# Mutating an antibody Fv against a DUF4258 protein

The target is a DUF4258 domain-containing protein from the Terrabacteria group.

Target sequence: MYYDRLVLSARFLRDIVSADFTPQDSRDILQALRVLDGQDDTPFVAVHRLEGDRTGAFAAEVSPTVRVTFEHLDGGQLQMLTCEKLA

Starting Fv, numbered sequentially along each chain: VH: EVQLLESGGDLIQPGGSLRLSCAASGVTDDDYSMSWVRQAPGKGLEWVSIITNRGKTYYADSVKGRFTISRDNSKNTLYLQMHSLRAEDTAVYYCARSNIGTGDDVWGKGTTVTVSS VL: DIVMTQSPSFLSASVGDRVTITCRASQGVNRNLAWYQQKPGKAPKLLIQAASALQSGVPSRFSGSGSGTEFTLTISSLQPEDFATYYCQQTYLPPSTFGQGTKVEIK

All structures and binding effects here are computed predictions, not experimental measurements.

## Heavy G101->D

Heavy G101, in CDR-H3, only grazes target F44 through V47. With aspartate here, the mutant is expected to be a stronger binder and becomes the reference for comparison.

Heavy D101 forms a salt bridge with target R5, rests against target H72 and makes a backbone hydrogen bond to it. These contacts plausibly explain the gain, although hydrogen bonds also shift around CDR-H2.

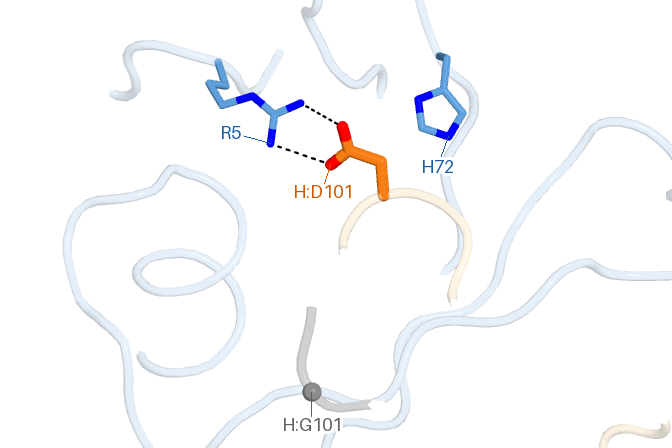
Heavy G101->D near target R5 and H72, with the old binder overlaid on the new pose: old side chain gray, new orange, target residues blue. Dashes in these pictures mark polar contacts in a single prediction; the description keeps to bonds found in a majority of the models.

## Heavy D101->G + heavy D105->A

Heavy D101 engages target R5 and H72, while heavy D105 has no lasting target contact. Predicted binding is weaker, and the reference stands.

The restored glycine merely skims target F44 through A46. Losing the aspartate's contacts is the likely cause, though heavy A105 may contribute.

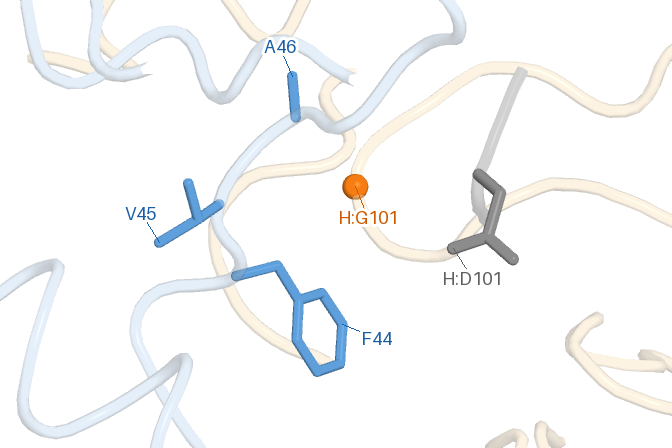
Heavy D101->G near target F44, V45 and A46, with the old binder overlaid on the new pose.

## Heavy D104->P + light A50->Q

Heavy D104, in CDR-H3, forms a salt bridge with target R49, and light A50, in CDR-L2, lies against target H48. The mutant is a far poorer predicted binder.

No reliable pose emerges. Proline removes a charge and restricts the backbone, while glutamine needs more room than alanine, so either could be responsible.

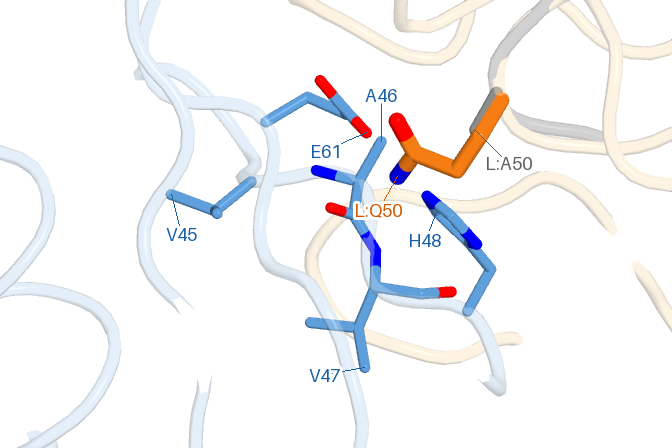
Light A50->Q overlaid on the reference pose, near target A46, H48 and E61.

## Heavy D104->A + light A50->P

The same partners of target R49 and H48 now become alanine and proline. The predicted effect is strongly negative.

Again the complex cannot be modelled with confidence. Both mutants remove the heavy D104 carboxylate, suggesting that its salt bridge matters, but both also replace light A50.

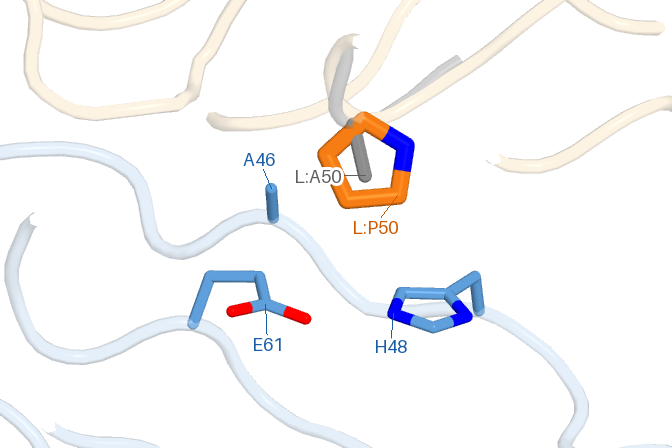
Light A50->P overlaid on the reference pose, near target A46, H48 and E61.

## Light Y92->W

Light Y92, in CDR-L3, sits against target P43 and shares a backbone-to-backbone hydrogen bond with target F44. Predicted binding is essentially unchanged, and tyrosine stays.

Tryptophan keeps both contacts. Either aromatic ring seems able to cover the proline, with no evident benefit from the larger one.

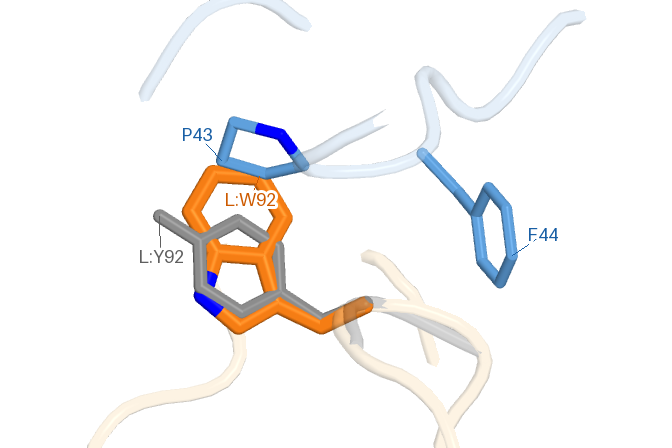
Light Y92->W beside target P43 and F44.

## Heavy G103->L + light Y92->L

Heavy G103, in CDR-H3, brushes target V47, while light Y92 engages target P43 and F44. This mutant is expected to be a much weaker binder.

There is no dependable pose to inspect. Leucine may distort a loop that needs glycine's flexibility, or substitute poorly for the aromatic ring.

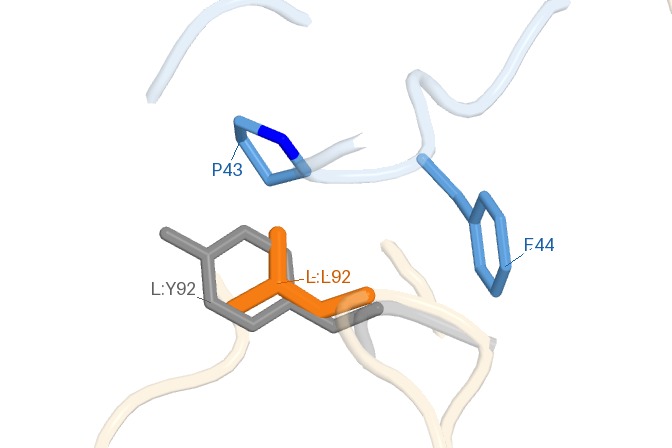
Light Y92->L with target P43 and F44.

## Heavy R54->K + light T91->L

Heavy R54, in CDR-H2, hydrogen-bonds to the backbone of target G38, touches target D40 and forms a salt bridge with target D41. Light T91, in CDR-L3, grazes target F44. The predicted effect is negative.

Lysine makes only glancing contacts, heavy T52 loses its hold on target D41, and leucine adds nothing. Arginine's broader hydrogen-bonding group probably suits this loop better, though the two mutations are not separated.

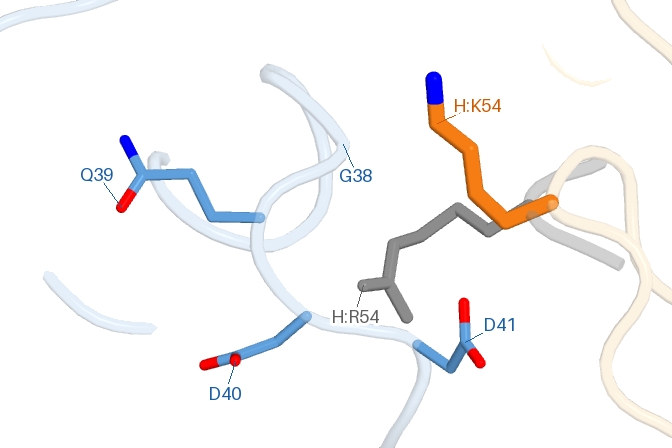
Heavy R54->K beside target G38, Q39, D40 and D41.

## Heavy T102->S + light P94->N

Heavy T102, in CDR-H3, touches target F58, and light P94, in CDR-L3, nestles against target T42 and F44. Predicted binding is much weaker.

Serine retains its contact, but asparagine has no steady partner, and CDR-H2 loosens around target D40 and D41. The missing proline is the likelier cause.

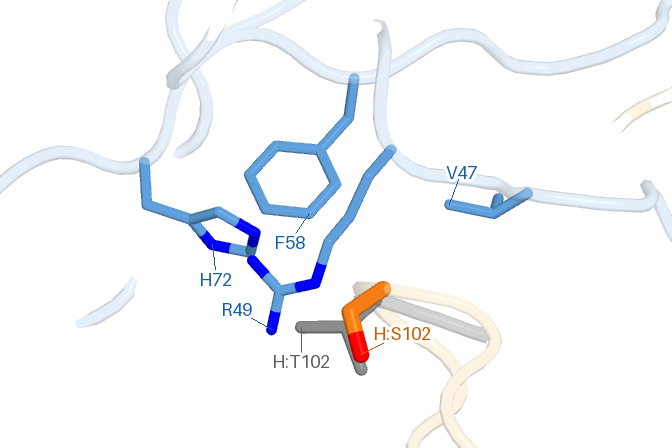
Heavy T102->S among target V47, R49, F58 and H72.

## Heavy K56->Y + light Q49->N

Heavy K56, in CDR-H2, touches target D41. The framework residue light Q49 meets target H48 and hydrogen-bonds to the backbone of target V47. The predicted effect is about neutral, so neither mutation is kept.

Tyrosine still touches target D41, while asparagine keeps the hydrogen bond but loses the histidine. Gains and losses elsewhere in CDR-H2 may roughly cancel.

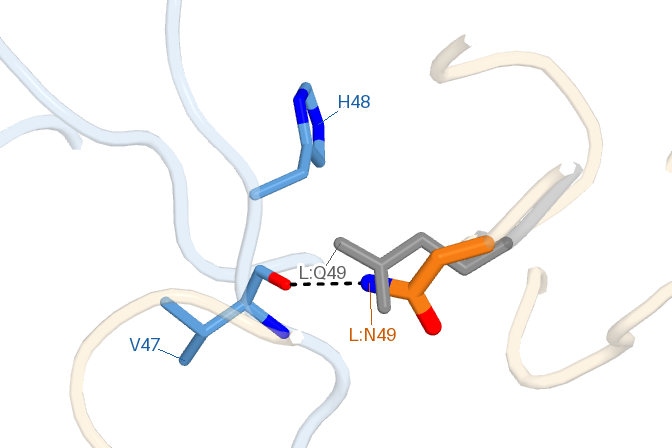
Light Q49->N beside target V47 and H48.

## Heavy N53->R + light R31->K

Heavy N53, in CDR-H2, scarcely reaches target D41. Light R31, in CDR-L1, forms a salt bridge with target E61 while lying near the like charge of target R67. The mutant is a better predicted binder and becomes the reference.

Lysine keeps both charged neighbours and adds contact with target P64, while heavy R54 gains target Q39. This packing may help, but heavy R53 sits near the positive target R5, so the contacts explain the result only partly.

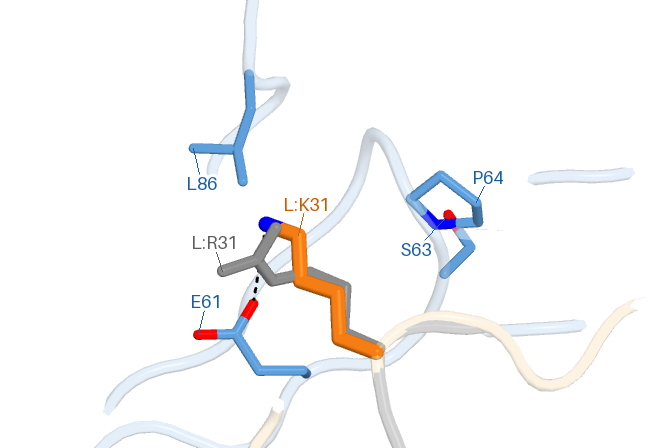
Light R31->K among target E61, S63, P64 and L86.

## Light L93->W + light P94->E

Light L93 lies against target P43, and light P94 against target T42 and F44. The mutant is expected to be a far weaker binder.

Tryptophan finds no stable contact, glutamate retains only target F44, and light Y92 loses its backbone hydrogen bond. The pair appears to disturb the fit of CDR-L3 along this target loop.

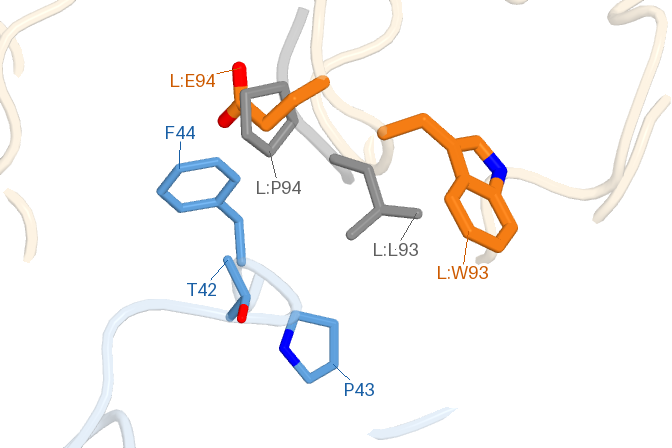
Light L93->W + light P94->E beside target T42, P43 and F44.

## Heavy T102->L + light A50->Y

Heavy T102 rests on target F58, and light A50 on target H48. Enlarging both has a strongly negative predicted effect.

Leucine loses steady contact, tyrosine meets target A46 and E61 instead, and heavy R54 loses packing along target Q39 through D41. The added bulk may shift how the whole Fv sits.

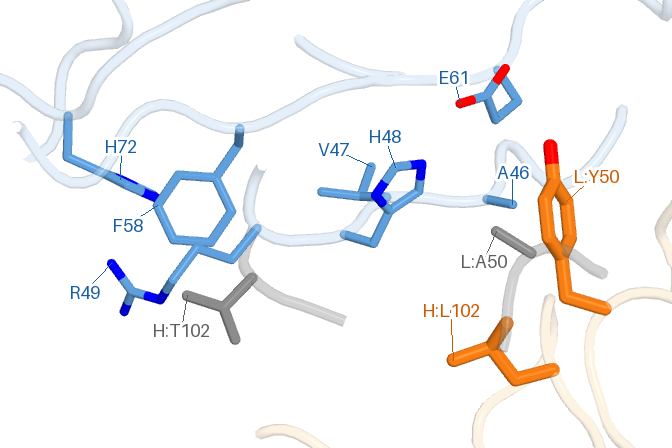
Heavy T102->L + light A50->Y near target A46, H48, F58 and E61.

## Light T91->N

Light T91 makes only marginal contact with target F44. The asparagine mutant is a comparable predicted binder and is not adopted.

It fits more closely against that phenylalanine, but light S67 loses contact with target P64, perhaps offsetting the gain.

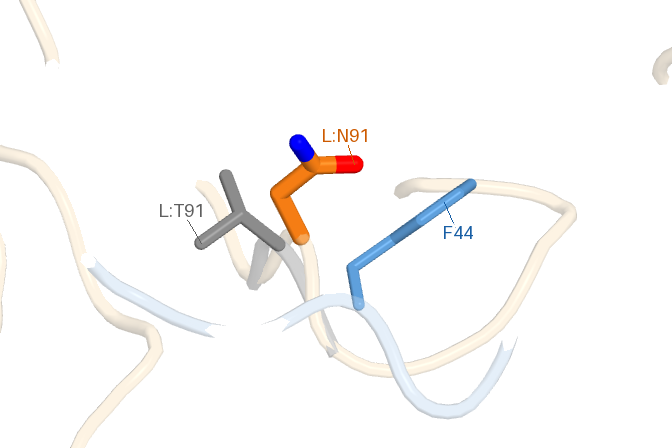
Light T91->N beside target F44.

## Heavy D101->E + light P94->T

Heavy D101 engages target R5 and H72, and light P94 covers target T42 and F44. Predicted binding is far weaker.

Glutamate keeps the salt bridge and touches target H72 and L78, but the backbone hydrogen bond disappears. Threonine retains only target F44. Either loss could matter, and the salt bridge evidently does not compensate.

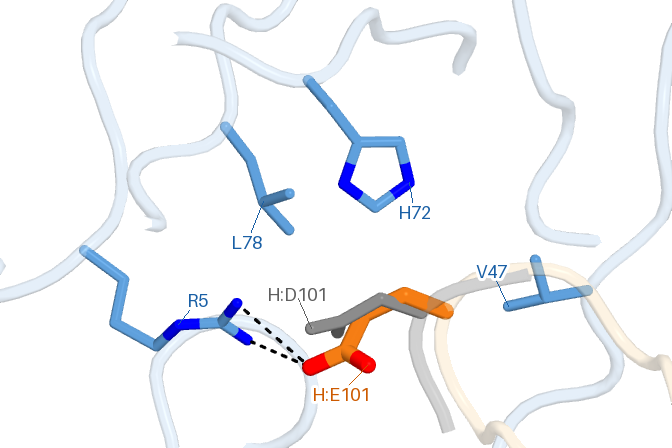
Heavy D101->E among target R5, V47, H72 and L78.

## Heavy D101->T + heavy D105->V

Two CDR-H3 aspartates are replaced: heavy D101, the partner of target R5 and H72, and heavy D105, which has no regular partner. The predicted effect is positive, and this mutant becomes the reference.

Threonine gives up the salt bridge but keeps the backbone hydrogen bond to target H72 and meets target L78. Valine makes no lasting contact. Heavy R53 gains a hydrogen bond to the backbone of target V35, and heavy R54 trades its salt bridge with target D41 for a backbone hydrogen bond. At heavy position 101, the bond to target H72 may thus matter more than charge, although valine could help indirectly.

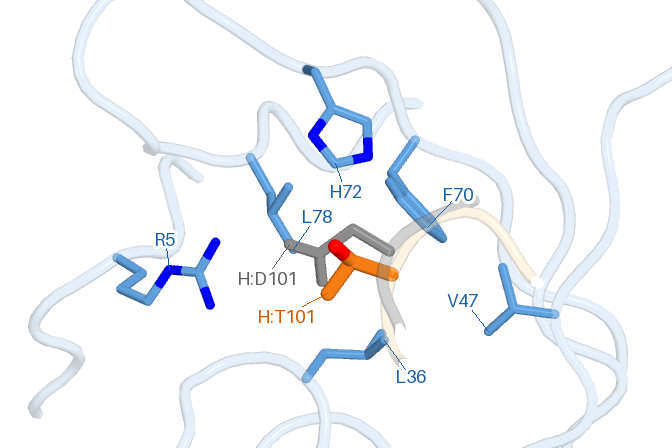
Heavy D101->T among target R5, L36, F70, H72 and L78.

## Light N30->D

Light N30, in CDR-L1, hydrogen-bonds to the backbone of target V62 and touches target S63 and P64. Predicted binding is about the same, and the reference stands.

Aspartate keeps the packing but loses the hydrogen bond, which therefore seems to contribute little.

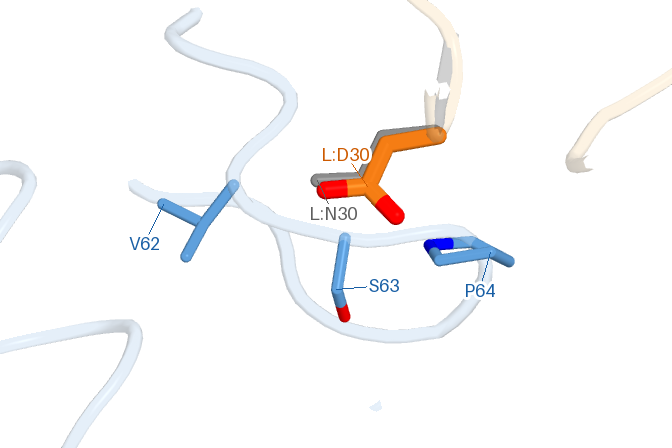
Light N30->D beside target V62, S63 and P64.

## The final design and what the target favors

The best design carries heavy N53->R + heavy G101->T + heavy D105->V + light R31->K. It is a far better predicted binder than the starting Fv, and its interface is modelled with confidence.

Final sequence: VH: EVQLLESGGDLIQPGGSLRLSCAASGVTDDDYSMSWVRQAPGKGLEWVSIITRRGKTYYADSVKGRFTISRDNSKNTLYLQMHSLRAEDTAVYYCARSNITTGDVVWGKGTTVTVSS VL: DIVMTQSPSFLSASVGDRVTITCRASQGVNKNLAWYQQKPGKAPKLLIQAASALQSGVPSRFSGSGSGTEFTLTISSLQPEDFATYYCQQTYLPPSTFGQGTKVEIK

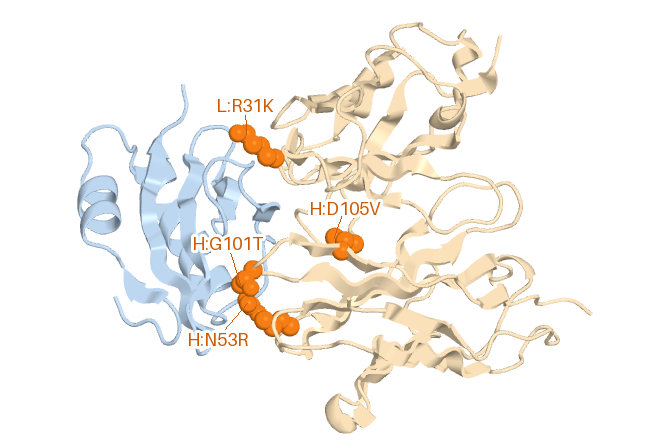
The final complex, with the target pale blue, the binder pale orange and side chains that differ from the start as orange spheres.

In the heavy chain, the predictions favor a short polar residue at position 101 that preserves the backbone hydrogen bond to target H72, best seen as threonine alongside heavy V105. They also favor heavy R54 against the acidic target loop from G38 to D41, a compact heavy T102 against target F58, and an acidic heavy D104 opposite target R49.

In the light chain, they favor an aromatic residue at position 92, followed by L93 and P94, to fit target T42 through F44. Light A50 is best left small beside target H48, and light K31, introduced with heavy R53, supplies a positive partner for target E61.

The predictions discourage replacing light P94, removing the charge of heavy D104, and adding bulk at light A50, heavy T102 or heavy G103. Each of these cautions rests on paired mutations, so the share owed to any single position remains an inference.